Side-chain swaps in a minibinder against a phosphoglycolate phosphatase-like protein

The target was a Parvibaculaceae protein annotated as similar to phosphoglycolate phosphatase, clustered with ribosomal large subunit pseudouridine synthase C.

Target sequence: MSLSFIVFDCDGTLVDSQHAITSAMVQAFEAHGHAPPSHHDILSVVGISLEPAIARLMPDHGAHVHGTLAETYKDVFSGMRASGDIGEYLYDGAHDAVTRLAGTEALLGVATGKSRRGAENVLKEHGLRDHFISVRTADDGPGKPHPHMLNLAMRDVGADPHETIMIGDTSYDMEMARAAGAGAVGVSWGYHTVDVLKQTGAHVVIDDFSALDHALAHVRRMMHEGKS

Starting minibinder: MSPIEELEELLKAFKEYFKLYKEAEDKEARNKLAEILLGIYKKFMEIAQEYADDPKIKERRDKLAKEMAREYLKVRKAKLKSKQ

The predicted pose of the binder on its target:
């Protein structure tokens, strides 16, 4: 019997965290005397691992500076969560889609550029954590768009690439899925444009979670016909 | 106990409790067994995920994870049938 393994990105796909992310990044830059990047530039690097993301925002500085900013960013997020003012909200339909799929024979996972702590916290806060049997994060090695994170998730459940569909909002998600040989569903409501998602390998792009089941069936059929 | 020995014991226990689940005639007993099965599965996944990059056990760990995922799907299928 073949498996159905469905892997979600978190930020920009399940969770609208743009204000939390931009606030924490701005605070980290300012805490160390650096002019903060624009909101556009900050959001353009969401999805990859934190330290590489900061390196893209500060290409004229070294790894020590990037690491220091990354630690401050994580401290700011921790403080926001402790105060109860984190500002990470589910997108419309995300809770229903995950809950409905969890009631099927599908296995669910997360592949996220968040730290393990951040991913566990946000998924628990929204009552979704127990639906995901595999949660893979930036702490698990090379981040998106490298296929490693998705490969680890597949190994957690013994799924083959043709049994696996990645759902995400950035080129990093689409590239990771294609590099792993998995299906790729883009979502239009996140941080990257529909055109970018298509150009980087999305098999389909959906405009809201009500279309998800149809999209999953469509991509699964395409993959079985040898169209990956 | 080594991680592989722990995973093997949890998989064995899962199969034994699933046999009891299938034999249970009482709905309350079946629900309690389903909770036990889920607990074993979650513990298995914690260990398997923790040691995913240990090169000494990678192949055996991956084989056990695949087997457990398939056993877990049998439980979910049985639970869906019992709700009909």

All structures and binding effects described here were computed, and only experiments could confirm them.

Round 1. The predicted effect of Lys77Tyr on binding was negative. Lys77, on the binder's third helix, had only grazed the target's Met1 and Glu105. With tyrosine there, the binder could not be placed reliably on the target, so no new contacts were available to explain the loss. The starting design remained the baseline, the best design so far.

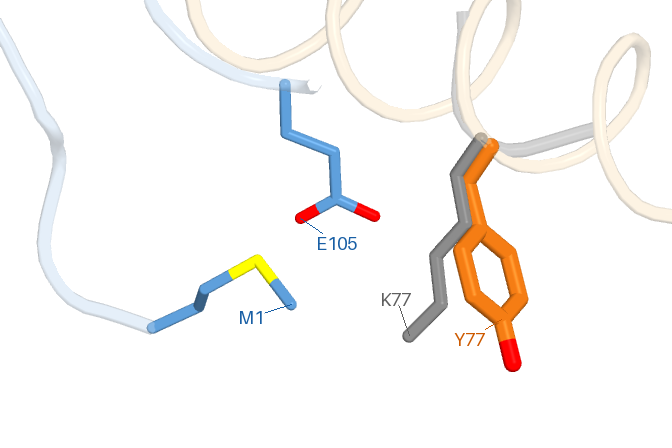
Lys77Tyr laid onto the earlier design's pose, with the old side chain gray, the new one orange and target residues Met1 and Glu105 blue. Here and below, any dashes link polar atoms that lie close in one sampled model; the text counts only contacts that most of the models share.

Round 2. The variant carrying Arg61Val and Leu73Arg, both on helix 3, was predicted to associate with the target less readily than the baseline. Arg61 had formed a salt bridge with target Asp156 and a hydrogen bond to the backbone of target Arg155, while Leu73 had rested against target Glu105 and Leu107. The variant's pose was uncertain, and the two losses could not be separated. Neither swap was kept.

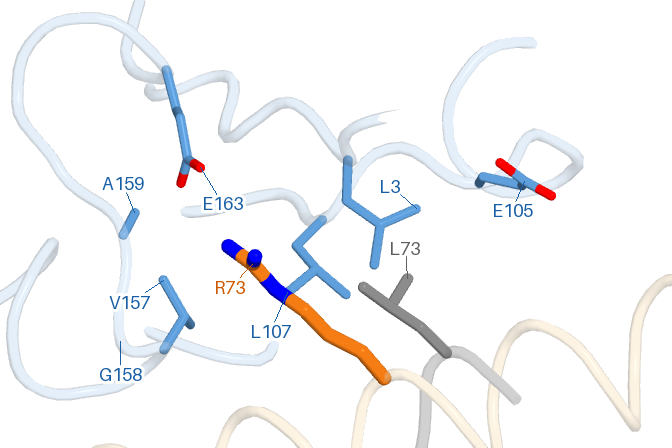
Leu73Arg, shown with target residues including Glu105, Leu107 and Val157.

Round 3. Once Lys66Arg and Lys77Leu were made on helix 3, the modelled interaction was strengthened. Lys66 had simply lain against target Gly158; arginine kept that contact, hydrogen-bonded to the glycine's backbone and formed a salt bridge with target Glu163. Leu77 settled against target Glu105, and binder Tyr72 gained contact with target Ile133. This round alone could not divide the credit, and both swaps entered the baseline.

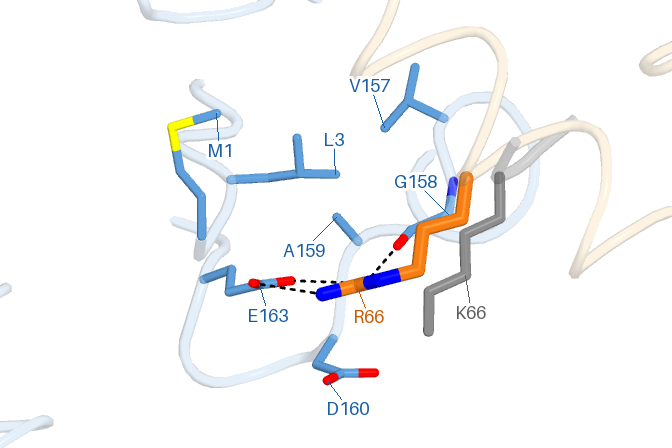
Lys66Arg, shown with target residues including Gly158 and Glu163.

Round 4. When it came to Gln49Asp and Ala69Gly, predicted binding got much worse. Gln49, on helix 2, had leaned on target Arg136, and Ala69, on helix 3, on target Val157. No dependable pose emerged for the variant, which was dropped. Aspartate has a shorter reach than glutamine, and glycine both removes a methyl group and loosens a helix, so either swap could have been responsible.

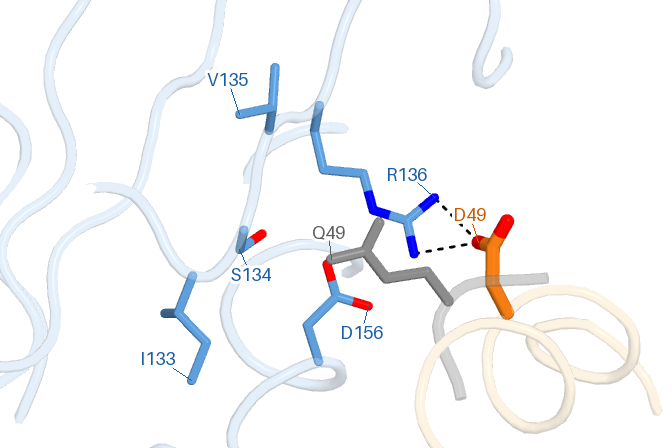
Gln49Asp, shown with target residues including Ile133, Arg136 and Asp156.

Round 5. For Arg61Val alone, the computed verdict on binding was unfavorable. Arg61 had sat near the like-charged target Arg155, but had also hydrogen-bonded to its backbone and paired with target Asp156. Valine made no lasting contact, although binder Arg66 now touched target Leu3. In this baseline, the long arginine's polar bonds apparently outweighed any repulsion, and it was retained.

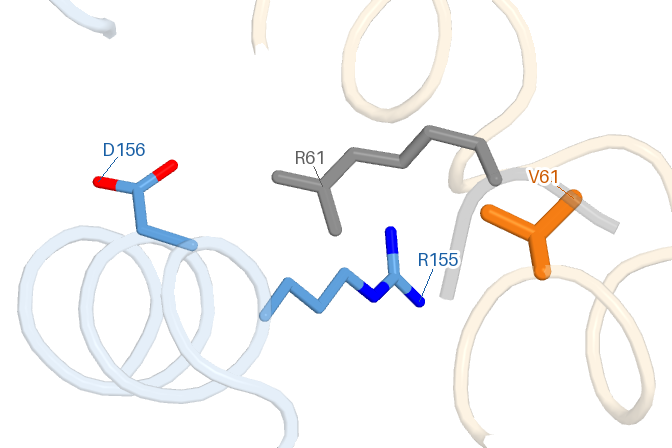
Arg61Val, shown with target residues Arg155 and Asp156.

Round 6. The Ala52Glu and Ala69Phe swaps severely compromised predicted affinity. Ala52, in the loop before helix 3, had hydrogen-bonded through its backbone to target Arg155, and Ala69 had fitted against target Val157. A phenyl ring may have been too large for a space that suited a methyl group. With no trustworthy pose and two simultaneous changes, that remained a guess, and both alanines stayed.

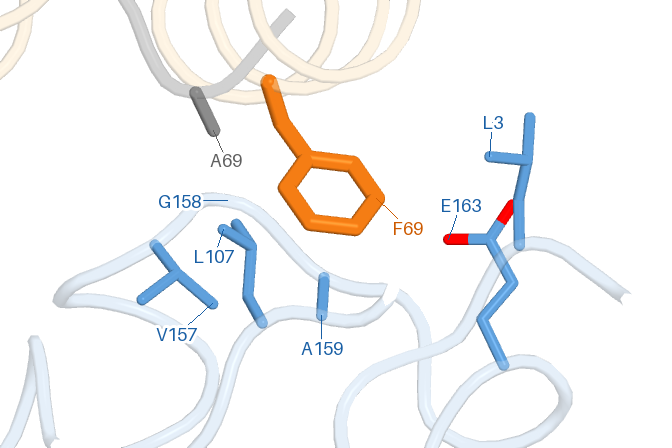
Ala69Phe, shown with target residues including Leu3, Leu107 and Val157.

Round 7. Leu73His had a negative effect on predicted binding. Histidine kept the leucine's contacts with target Glu105 and Leu107 and added a hydrogen bond to the backbone of target Thr104. Binder Tyr41 gained a bond to the backbone of target Ile133, while binder Arg76 lost its bond to that of target Ala106. Extra hydrogen bonds did not guarantee improvement, perhaps because a polar ring suited the nonpolar Leu107 poorly. The baseline kept leucine.

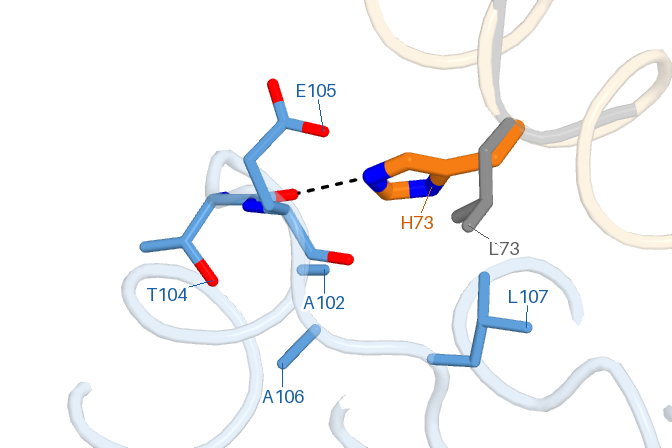
Leu73His, with the old binder laid onto the new pose and target residues including Thr104, Glu105 and Leu107.

Round 8. The Arg66Lys variant was expected to associate about as readily as the baseline. Lysine touched target Val157 and Gly158 but lacked the arginine's backbone hydrogen bond and salt bridge. Meanwhile, binder Tyr41 and Tyr72 gained bonds to the backbones of target Ile133 and Asp130, respectively. Because this swap undid half of round 3 with little effect, Lys77Leu probably supplied most of that earlier gain. Arg66 stayed in the baseline.

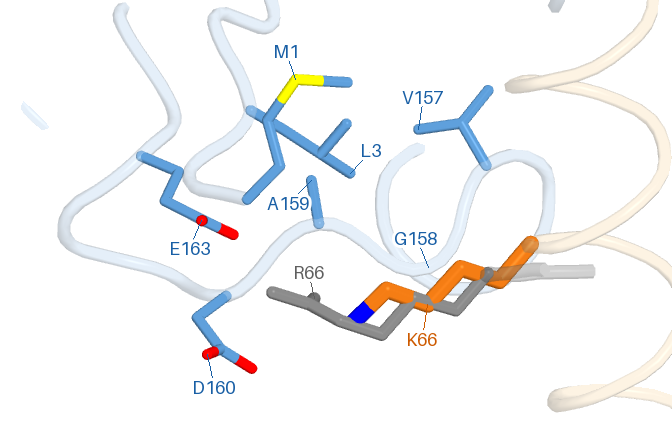
Arg66Lys, shown with target residues including Val157, Gly158 and Glu163.

Round 9. With Ala65Val in place, the predicted interaction grew stronger. Ala65, on helix 3, had only skimmed the target stretch from Arg155 to Gly158. Valine packed against target Val157, and binder Arg66 picked up target Leu3. A somewhat larger nonpolar side chain seemed to fill space that alanine had left open, and the swap was carried forward.

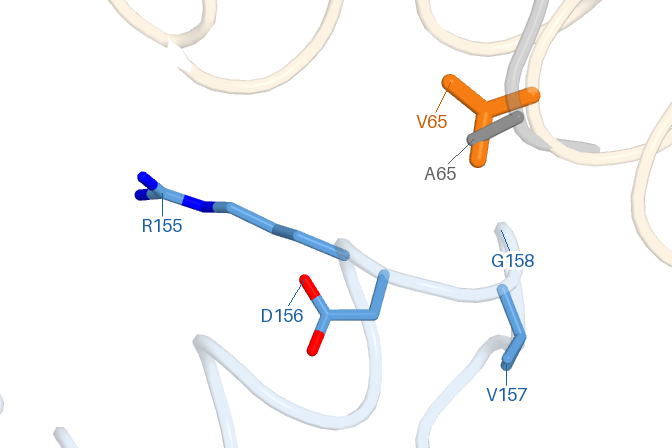
Ala65Val, shown with target residues Arg155, Asp156, Val157 and Gly158.

Round 10. As for Leu73Ile with Leu77Phe, modelled binding got worse. Ile73 met the same target residues as leucine, and Phe77 added target Glu105 to the existing contacts with Gly103 and Thr104. However, binder Ala69 lost its packing against target Val157, as did binder Arg76 against target Ala102. The bulky ring may have nudged helix 3 out of place, though its role was not isolated. The pair was set aside.

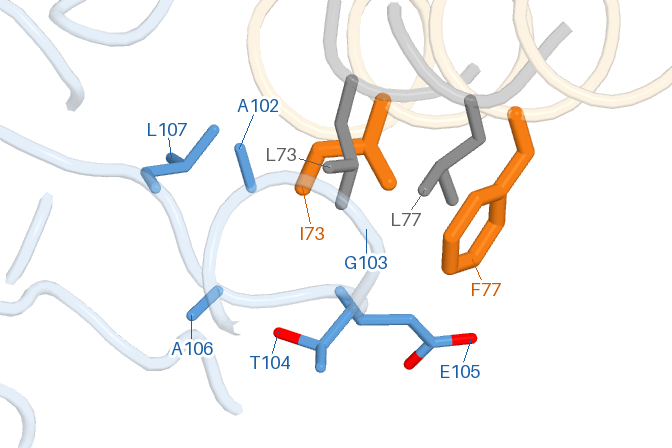
Leu73Ile and Leu77Phe, shown with target residues Ala102 through Leu107.

Round 11. The predicted verdict on Asp62Arg with Leu73Ile was favorable. Asp62, on helix 3, had no consistent partner in the baseline, whereas arginine formed a salt bridge with target Asp160. Ile73 again preserved the leucine's contacts, and binder Ala52 and Tyr72 gained packing against target Arg155 and Leu107, respectively. Reversing the charge near an acidic target residue was the likelier cause, but neither swap was tested alone. Both joined the baseline.

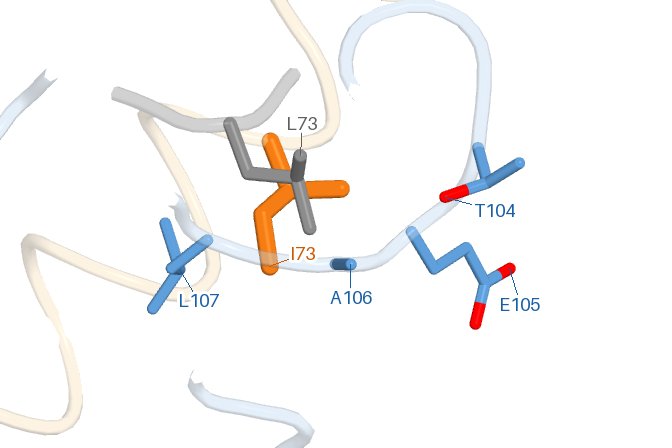
Leu73Ile, shown with target residues Thr104, Glu105, Ala106 and Leu107.

Round 12. The Asp53Glu and Arg61Glu swaps left predicted affinity about the same. At loop position 53, either acid formed a salt bridge with target Arg155. Glu61 gave up both the arginine's packing against Arg155 and the repulsion between them. Arg61 no longer paired with target Asp156 in this baseline, which may explain why its removal was tolerated better than in round 5. Binder Arg62 also gained a bond to the backbone of target Gly158, but the baseline was unchanged.

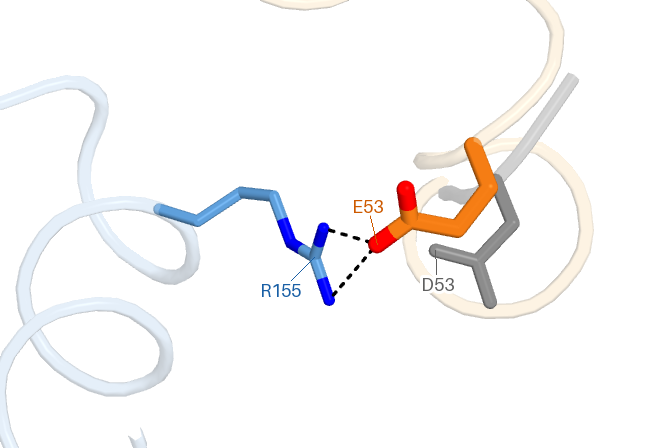
Asp53Glu, shown with target residue Arg155.

Round 13. The effect of Tyr41His and Ile73Glu on computed binding was strongly negative. Tyr41, on helix 2, had rested on target Ile133, which histidine hardly reached. Glu73 still lay against target Glu105 and Leu107, probably an awkward setting for a negative charge, with one neighbor acidic and the other nonpolar. Binder Arg76 met target His131 but lost its bonds to the backbones of target Thr104 and Ala106, and binder Tyr72 left Leu107. Both swaps were discarded.

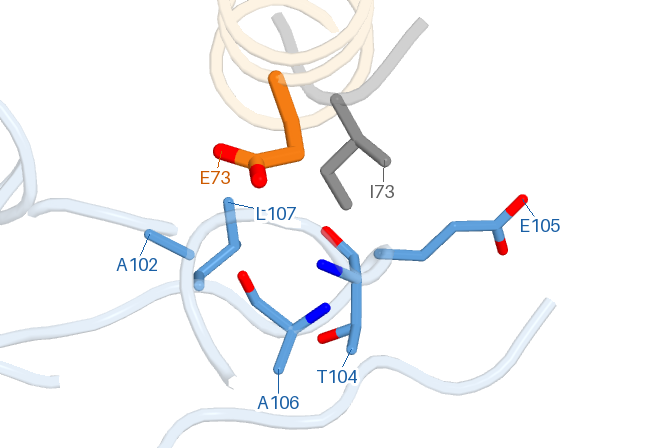
Ile73Glu, shown with target residues including Thr104, Glu105 and Leu107.

Round 14. Once Val65Ile and Leu77Lys were made, the predicted interaction was badly undermined. Ile65 still touched target Val157. Lys77 kept target Gly103 and traded packing against Thr104 for a salt bridge with Glu105. Binder Leu80 reached target Ala102, but binder Ala52 and Tyr72 lost the packing gained in round 11. The result agreed with the earlier preference for leucine over lysine at 77, although extra bulk at 65 could also have hurt. Neither swap was adopted.

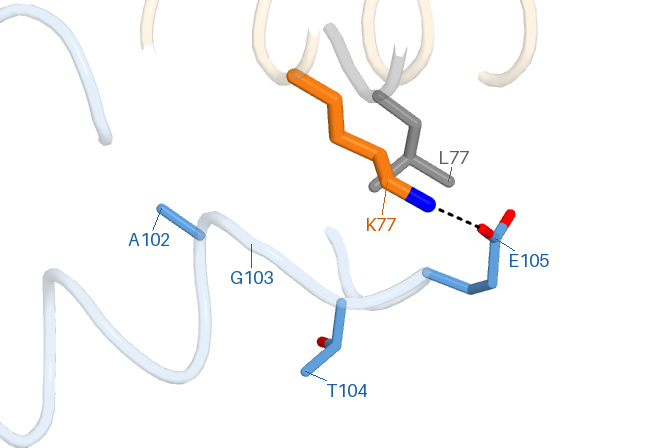
Leu77Lys, shown with target residues Ala102, Gly103, Thr104 and Glu105.

Round 15. With Leu80Thr, predicted binding stayed roughly where it was. Leu80, near the end of helix 3, had only brushed target Ala102 and Gly103, and threonine held no regular contact. Elsewhere, binder Gln49 gained a hydrogen bond to target Asp156. Position 80 appeared to lie at the rim of the interface, with little to lose, and the baseline kept its leucine.

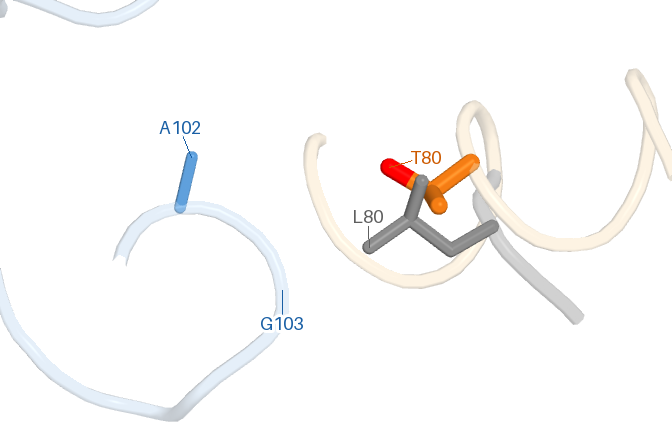
Leu80Thr, shown with target residues Ala102 and Gly103.

Round 16. For Arg66Glu with Tyr72Phe, the modelled verdict on binding was strongly unfavorable. Arg66 had bonded to the backbones of target Met1 and Gly158, touched target Leu3 and paired with target Glu163. Glutamate lost all of this and put a like charge beside Glu163, whereas Phe72, on helix 3, kept the tyrosine's contacts with target Leu107 and Ile133. Other contacts shifted too: binder Arg62 paired with Glu163, and binder Val65 left target Val157. The charge reversal was the more plausible cause, though unproven, and the pair was rejected.

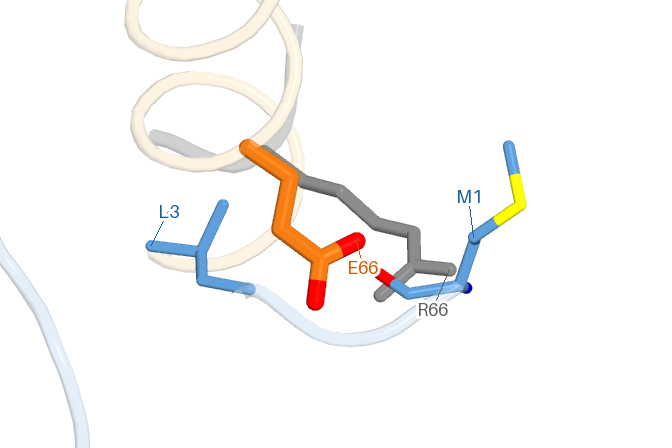
Arg66Glu, with the old binder laid onto the new pose and target residues Met1 and Leu3.

Round 17. The Ala69Gly and Arg76His swaps compromised predicted affinity. Ala69 had nestled against target Leu107 and Val157, while glycine only grazed Leu107. Arg76 had hydrogen-bonded to the backbones of target Ala102, Thr104 and Ala106, and histidine, presumably too short, made none of those bonds. Binder Tyr72 also lost target Leu107. Either swap could have accounted for the decline, and neither was kept.

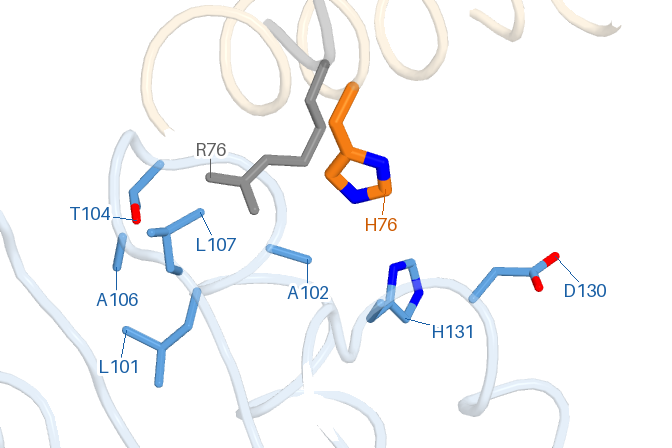
Arg76His, shown with target residues including Ala102, Thr104, Ala106 and His131.

The best design overall was the baseline set in round 11, which carried Asp62Arg, Ala65Val, Lys66Arg, Leu73Ile and Lys77Leu. It was predicted to bind far better than the starting design, and its interface was modelled with confidence.

Final sequence: MSPIEELEELLKAFKEYFKLYKEAEDKEARNKLAEILLGIYKKFMEIAQEYADDPKIKERRRKLVREMAREYIKVRLAKLKSKQ

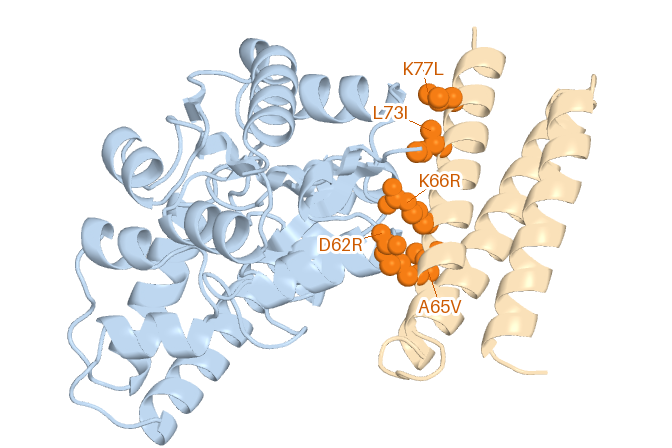
The whole final complex, with the target pale blue, the binder pale orange and the side chains that differ from the start as orange spheres.

Against this target, the predictions favored a binder whose third helix laid modestly sized nonpolar side chains across target Val157, Leu107 and the Gly103 to Glu105 loop. That meant valine at binder position 65, alanine at 69, isoleucine or leucine at 73 and leucine at 77, with the clearest evidence for gains at 65 and 77. Beside this strip, the aromatic rings of binder Tyr41 and Tyr72 covered target Ile133.

Around those contacts, the predictions favored complementary charges and long hydrogen-bond donors. Binder Arg62 and Arg66 faced target Asp160 and Glu163, although lysine served about as well at 66, and an acid at binder position 53 met target Arg155. Binder Arg76 held the target backbone at Ala102, Thr104 and Ala106, and binder Arg70, never varied, engaged target Met1 and Leu3. Binder Arg61 seemed to matter while it reached target Asp156, and position 80 appeared tolerant.

The predictions disfavored polar or charged residues at binder position 73, aromatic rings or lysine at 77, glycine or phenylalanine at 69, an acid at 66 and histidine at 76. Most of these warnings came from paired swaps, so they were less certain than the lessons of the single ones.